# Refining a minibinder against a GntR-family regulator

The target is a GntR-family transcriptional regulator from Burkholderiales: MPDRSALPEPTGAGLDATPASLAAPRWARIATALKGRILAGEWASGTAIAAESALAEHYGVALGTMRAAIQALVDEGLLERVHGRGTFVRGALTGATMARFFRFGDAGSEIPESRIVSLRTLAAPADVAMQLGLAAGTPVLRVLRQRGWEGQVRLLETIWLPAPLFGALAALKPAEFAPLLYPMYAERCGVTVGRAVDDLRFTRLGAREAAQLSLPEGHPALAVSRVAFDLAGRRVEFRQTLGNADDFHYRAEVR

The starting design is a 65-residue minibinder: MLTKEDLEILKGFKKFLNALEPVEETEIKLTSKDGSFSFENSEEDKNIPKFLKEFKKFMKEVRES

Predicted structure:
Amino acid sequence: MPDRSALPEPTGAGLDATPASLAAPRWARIATALKGRILAGEWASGTAIAAESALAEHYGVALGTMRAAIQALVDEGLLERVHGRGTFVRGALTGATMARFFRFGDAGSEIPESRIVSLRTLAAPADVAMQLGLAAGTPVLRVLRQRGWEGQVRLLETIWLPAPLFGALAALKPAEFAPLLYPMYAERCGVTVGRAVDDLRFTRLGAREAAQLSLPEGHPALAVSRVAFDLAGRRVEFRQTLGNADDFHYRAEVR
Amino acid sequence: MLTKEDLEILKGFKKFLNALEPVEETEIKLTSKDGSFSFENSEEDKNIPKFLKEFKKFMKEVRES
């Protein structure tokens, strides 16, 4: 039976520096420190962490103690054991990863509202095919989504997904979509997003966009084009997001 | 170093990032007529002032177009 007697350890990484962590069992303090390293991105989502023996050596503990720490993170959903393959960081889209992202400079932020307006499979437009690295005409799933907070629609999104990768989503009804899509990509389609490139432009709203946002045509807008990549570097999502520039605490003043 | 205006810009941008769904590694590009500036959405605090400078420059160019 593993010895769970509590022994003080040095304070862990900066993610969890409360006094209570010093009273915890050794394996729990190590789990907290390792969690901090995982959440800081030391290992990419979907890749193996260092071997248990190497980690045990690093922390100066018995292998059994290190295994208990890792098991706690498996139980929390941060890590996954794969027999014969090692211990892997679960996708960047886990609850822990989402909590860290939403805590970036503003603790306690809530997930914005999400409403799927339309879900259709069609042949990829030329620009979409280019952005996704697909042959022209390859089937894509087009998702039209509205995001908001405080009961107001604030963002309009067009999301393009290669249909061969996302067939499980094409079968869903709009109401079955979760507010965050990337966990669904992993769970239902086996696609884990690990990186994105966001291209920002300021523009002005066209008539249809303005009507949906309850703003005048020509109103200043922030436009973002995202290409998201899976853990293998494959382009898996092209997303176009448009919102009121004033919602980002910027106003164009002409004097 | 960070003005009240800078903090408001960061708050608005963070709301936007929250809506865009978190990704472990995000490169943010500001593309203008003079070229592009890239900023990684990592925890490298020293890059925030540089990002703000380039973002303000980008917004000024949009305003003047």
């Amino acid at each position: 039976m593993p010895d769970r007697s509590a022994l003080p350890e040095p304070t862990g990484a900066g993610l969890d520096a409360t006094p209570a962590s010093l009273a915890a069992p050794r394996w729990a303090r190590i789990a907290t420190a390792l969690k901090g390293r995982i959440l800081a991105g030391e290992w990419a989502s979907g890749t193996a962490i260092a071997a248990e023996s190497a980690l045990a050596e690093h922390y100066g503990v018995a292998l059994g103690t290190m295994r208990a720490a890792i098991q706690a993170l498996v139980d929390e959903g941060l890590l996954e054991r794969v027999h014969g393959r090692g211990t892997f960081v679960r996708g960047a889209l886990t609850g822990a990863t989402m909590a860290r992202f939403f805590r970036f400079g503003d603790a306690g932020s809530e997930i914005p509202e999400s409403r799927i307006v339309s879900l259709r499979t069609l042949a990829a437009p030329a620009d979409v095919a280019m952005q996704l690295g697909l042959a022209a005409g390859t089937p894509v799933l087009r998702v039209l989504r509205q995001r908001g907070w405080e009961g107001q629609v604030r963002l309009l999104e067009t999301i393009w997904l290669p249909a061969p990768l996302f067939g499980a989503l094409a079968a869903l009804k709009p109401a079955e979509f979760a507010p965050l899509l990337y966990p669904m990509y992993a769970e239902r389609c086996g696609v884990t997003v690990g990186r994105a490139v966001d291209d920002l432009r300021f523009t002005r709203l066209g008539a249809r966009e303005a009507a949906q946002l309850s703003l005048p045509e020509g109103h200043p807008a922030l436009a973002v084009s995202r290409v998201a990549f899976d853990l293998a570097g494959r382009r898996v999502e092209f997303r176009q997001t448009l919102g009121n520039a004033d919602d980002f605490h910027y106003r164009a003043e002409v004097r | 170093m960070l003005t009240k205006e800078d903090l408001e810009i960061l708050k608005g941008f963070k709301k936007f990032l929250n809506a865009l769904e978190p990704v472990e590694e995000t490169e943010i590009k500001l593309t203008s007529k003079d070229g592009s500036f890239s900023f990684e959405n990592s925890e490298e605090d020293k890059n925030i002032p540089k990002f703000l400078k380039e973002f303000k420059k980008f917004m000024k160019e949009v305003r003047e177009s």

The site centres on a target β-sheet. The binder's first strand pairs with target A196, D198 and L200, while its first helix lies against L222, V224 and T241. A binder loop reaches Y182, and the second helix covers F202. Substitutions are always in the binder, and residues numbered above 65 are always the target's.

All structures here are computed, as is every judgement of whether binding rises, falls or holds; nothing is measured. Each round starts from the baseline, the best design so far.

## Round 1: G12->D and I28->N

G12, in the first helix, grazes D247 and F248, and strand residue I28 rests on L200. The variant ranks far worse, with no reliable bound structure. Placing an acid near D247 or making a hydrophobic contact polar could each be responsible.

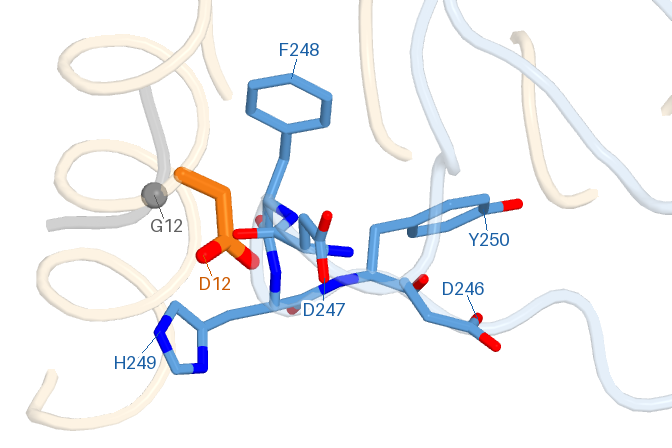
G12->D near target D247 and F248, with the old side chain gray, the new one orange and target residues blue. Only one of the repeated predictions is pictured each time, with dashes for its possible hydrogen bonds; some don't hold up in repeat predictions, and the text doesn't count them.

## Round 2: P22->G

Loop residue P22 only brushes Y182. The substitution is predicted to be tolerated, though the baseline stays. Glycine makes the same faint contact, suggesting that proline's rigidity is dispensable.

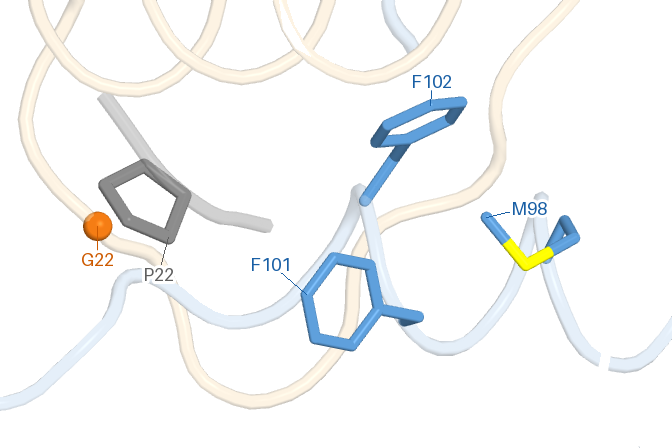
P22->G with target M98, F101 and F102.

## Round 3: E21->L and P22->G

P22->G returns with a change to its loop neighbour. E21 hydrogen-bonds to the backbone of L181 and Y182 and forms a salt bridge with R239. The pair is predicted to be severely damaging, and no dependable pose emerges. Since P22->G alone is neutral, suspicion falls on leucine, whose side chain cannot make these polar bonds.

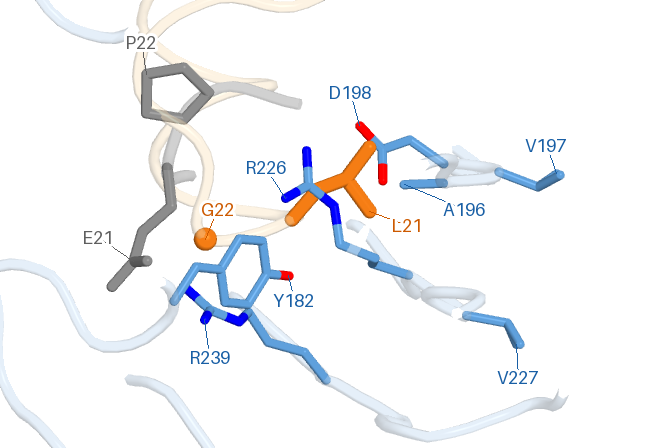
E21->L and P22->G with target Y182, R226 and R239.

## Round 4: L17->F

L17, in the first helix, has no consistent target contact. The ranking hardly moves, and leucine stays. Phenylalanine reaches F102 and L200, but the binder's F13 leaves L200 and E21 loses its salt bridge, so gains and losses may cancel.

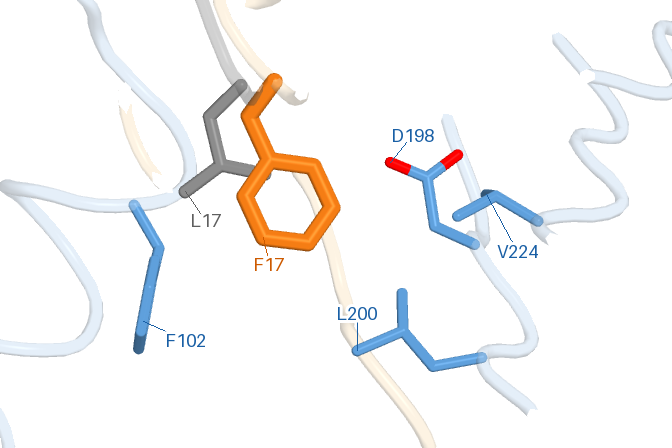
L17->F with target F102, L200 and V224.

## Round 5: V23->L

Loop residue V23 nestles against Y182 and the stretch from V193 to A196. Predicted binding is essentially unchanged, so valine remains. Leucine keeps these contacts except G194, and its extra bulk apparently adds nothing.

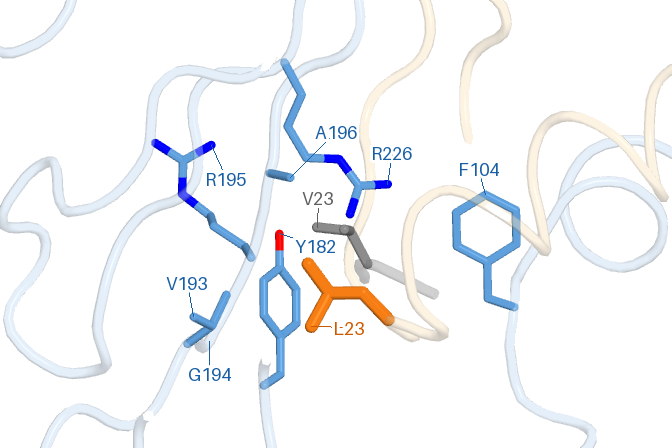
V23->L with target Y182, V193, R195 and A196.

## Round 6: F13->Y and E21->L

F13, in the first helix, touches L200, while E21 bonds to L181, Y182 and R239. This variant ranks far worse and cannot be placed reliably on the target. The recurrence of E21->L again implicates the lost carboxylate, leaving tyrosine's own effect unknown.

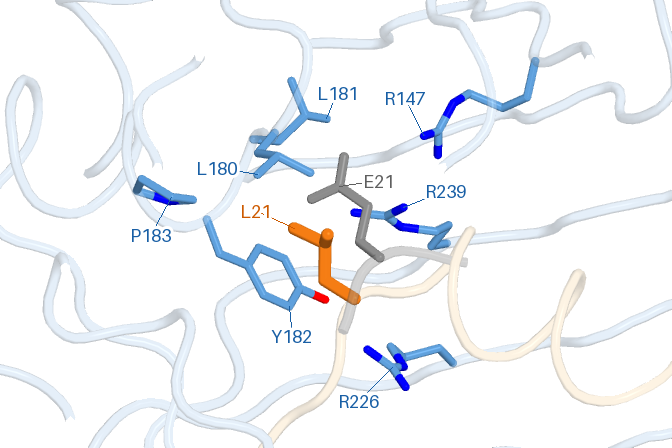
E21->L with target L181, Y182 and R239.

## Round 7: L20->Y and V62->K

L20, in the first helix, lies on V224 and T241, with its backbone hydrogen-bonded to R226. V62, in the second, touches F202. The modelled interaction gets weaker. Tyrosine hydrogen-bonds to T241 and the V224 backbone, but the binder shifts, and lysine meets P220 instead of F202. Crowding at position 20 or lost hydrophobic packing at 62 might outweigh the new bonds.

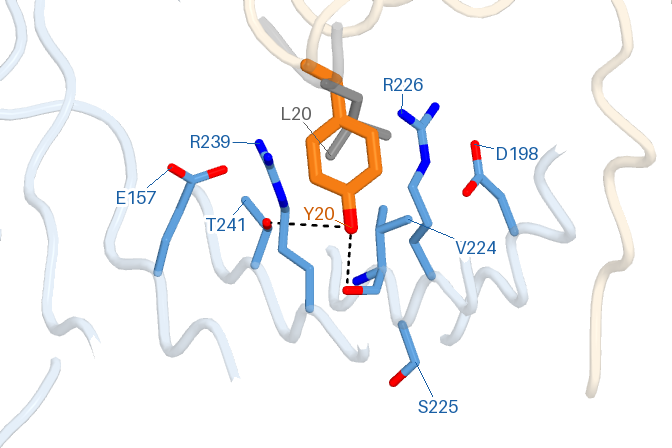
L20->Y with target V224, R226 and T241.

## Round 8: F55->Y

F55, in the second helix, sits against F202. The variant ranks far better and becomes the baseline. Tyrosine retains F202, reaches A245 and F248, and hydrogen-bonds to the A245 backbone. The binder resettles, bringing its I9 onto F248 and H249. The added hydroxyl probably anchors the helix while the ring preserves aromatic packing.

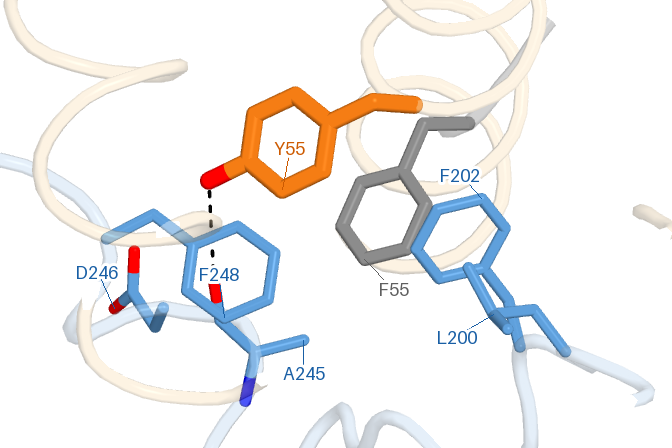
F55->Y with target F202, A245 and F248.

## Round 9: E44->D

Loop residue E44 makes only glancing contact with T94. Shortening it is predicted to be neutral, and the change is not kept. Aspartate has no lasting target contact, consistent with a peripheral position.

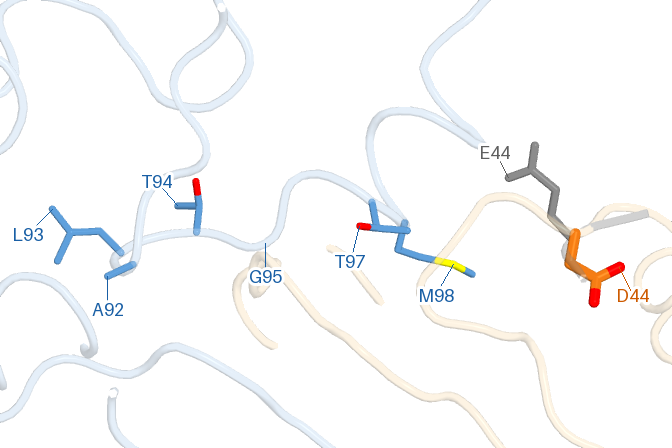
E44->D with target T94 and G95.

## Round 10: L20->F and E54->K

L20 contacts V224, T241 and R226, while E54, in the second helix, skims F202. Together the substitutions are predicted to impair binding greatly. Lysine remains marginal; phenylalanine keeps leucine's neighbours but loses the backbone bond to R226. Binder I9 and F51 also leave F248. With round 7, this suggests that rings fit position 20 poorly, although neither is tested alone.

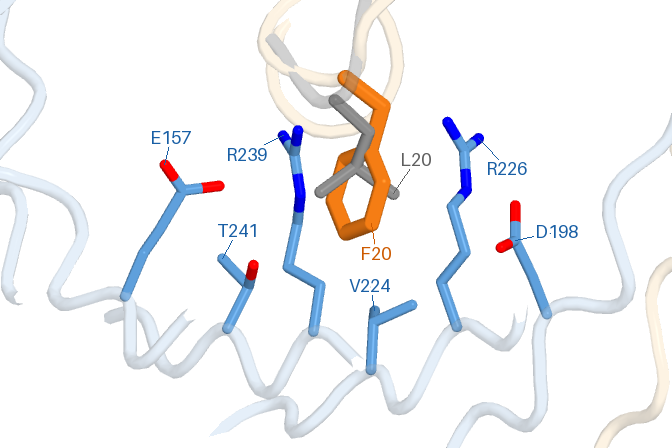
L20->F with target V224, R226 and T241.

## Round 11: K15->S and N41->L

K15, in the first helix, leans on W149, and loop residue N41 on G95. The pair is predicted to be advantageous, and both enter the baseline. Serine only grazes Y250 and R251, and leucine L200. Elsewhere, binder F16 trades F248 for Y250, and binder T31 gains R201. These contacts neither clearly explain the gain nor show which substitution supplies it.

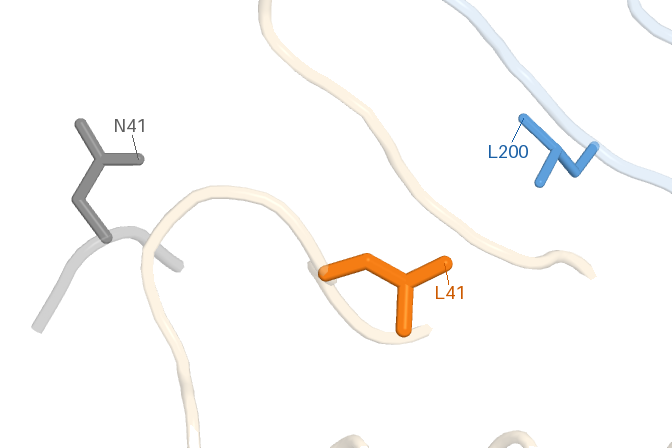
N41->L with target L200.

## Round 12: L17->A and E27->I

L17 now touches F102. Strand residue E27 lies against V197 and pairs with the backbone of A196 and D198. The variant ranks level with the baseline, which stands. The binder shifts and alanine meets L200, while isoleucine preserves glutamate's contacts. Strand pairing uses the main chain, which probably explains the tolerance at 27.

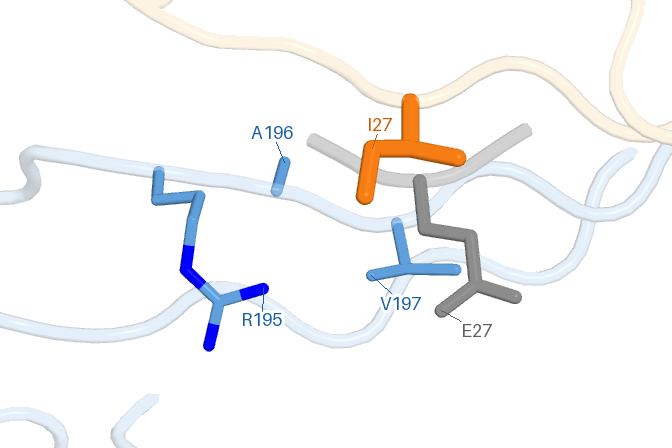
E27->I with target R195, A196 and V197.

## Round 13: F51->Q

F51, in the second helix, presses against F202. The design ranks far worse, without a credible bound arrangement. A polar amide is probably a poor replacement for a ring in this hydrophobic patch, and may also loosen the binder's own core.

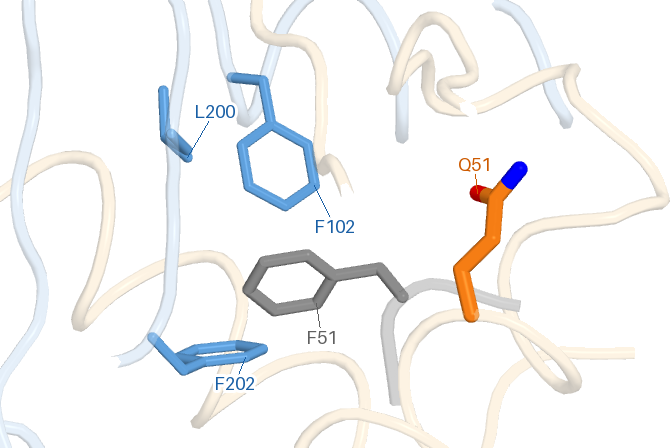
F51->Q with target F102, L200 and F202.

## Round 14: K11->I

K11, in the first helix, touches target A40. The modelled interaction holds steady, and lysine is retained. Isoleucine adds target L39, but this patch, away from the main sheet, seems to offer little.

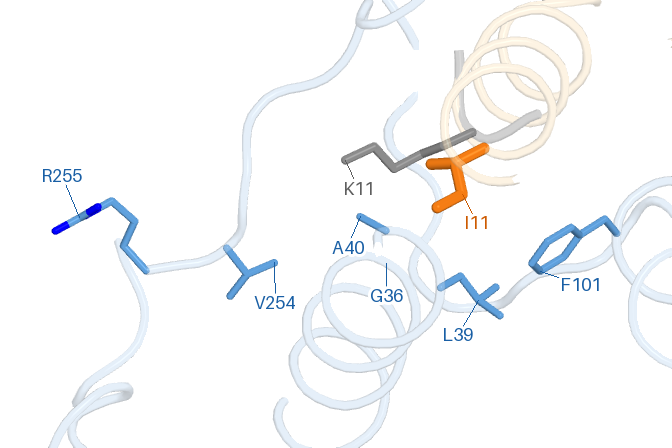
K11->I with target L39 and A40.

## Round 15: L10->A

L10, also in the first helix, fits against M98, F101 and F102. Truncation is predicted to be highly damaging. Alanine loses these contacts, the binder moves, and its I48 leaves M98 and F102. Leucine's bulk appears to hold this hydrophobic cluster together.

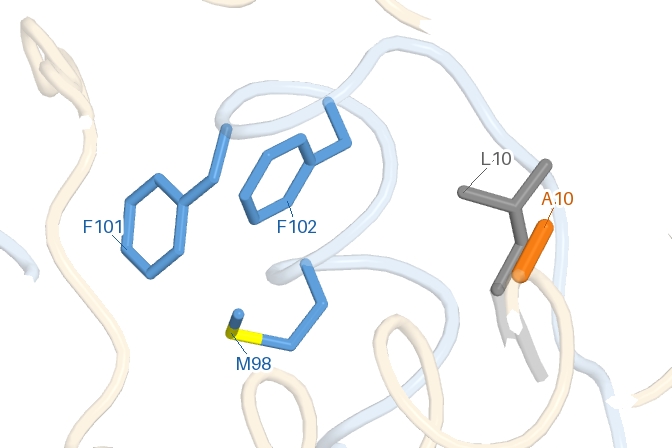
L10->A with target M98, F101 and F102.

## Round 16: F16->N and D45->M

F16, in the first helix, fills a surface that includes L155, L222, V224 and T241. Loop residue D45 touches G95. The variant ranks far worse, and its position on the target is unresolved. Losing the well-enclosed ring is the likelier cause, though methionine cannot be excluded.

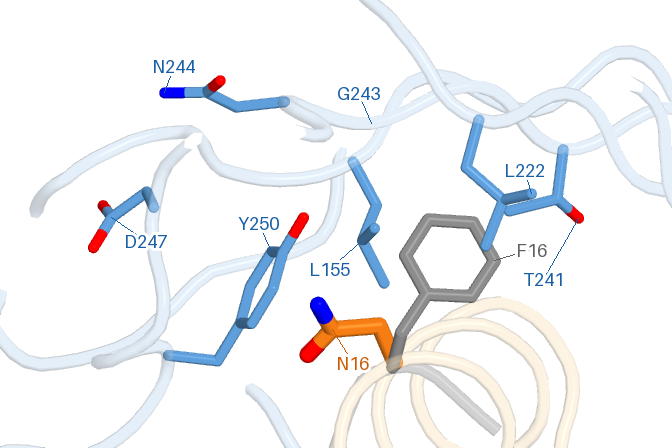
F16->N with target L155, L222 and T241.

## Round 17: T31->S

Strand residue T31 hydrogen-bonds to D199, pairs with the L200 backbone and touches R201. The modelled interaction gets stronger, making this the baseline. Serine keeps the hydrogen bonds but releases R201. Removing the methyl group may let the binder settle differently: its F16 regains F248, L17 reaches V224 and L20 rests against R226, although E21 loses the R239 salt bridge.

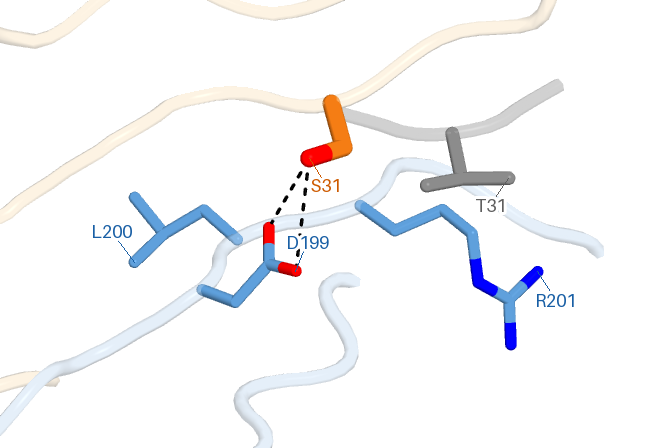
T31->S with target D199, L200 and R201.

## Round 18: F58->I

F58, in the second helix, spans F202, T203 and P220. The substitution is predicted to impair binding greatly and is discarded. Isoleucine keeps F202 and P220 and exchanges T203 for R204, while binder L17 and V23 lose contacts. A branched side chain probably covers this surface less well than a flat ring.

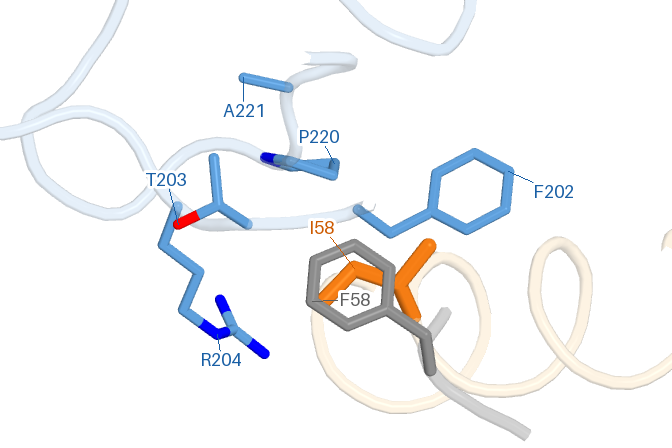
F58->I with target F202, R204 and P220.

## The resulting design

The best design, from round 17, carries K15->S, T31->S, N41->L and F55->Y. It ranks far better than the start, with a confidently predicted interface.

Its sequence is: MLTKEDLEILKGFKSFLNALEPVEETEIKLSSKDGSFSFELSEEDKNIPKFLKEYKKFMKEVRES

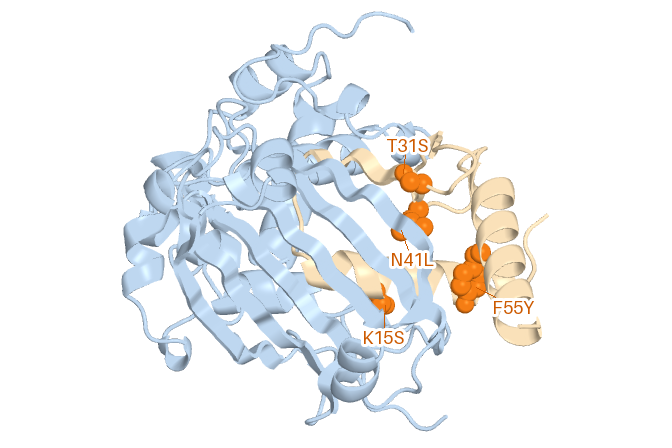
The final complex, with the target pale blue, the binder pale orange and side chains that differ from the start as orange spheres.

## What this target wants from a binder

The predictions favor a binder strand paired with target A196, D198 and L200, ending in a small hydroxyl side chain at position 31 for D199. Around target F202 they favor aromatic rings: phenylalanine at 51 and 58, and tyrosine at 55 to reach the A245 backbone. The first helix does best with leucine at 10 and, on evidence from paired substitutions, phenylalanine at 16 and leucine at 20. Glutamate at 21 appears important, probably more for its bonds to the L181 and Y182 backbone than for its salt bridge, which comes and goes.

Positions 11, 17, 22, 23, 27 and 44 tolerate the changes tried. The predictions argue against shrinking the hydrophobic anchors or making them polar and, less directly, against a ring at 20 or a nonpolar residue at 21.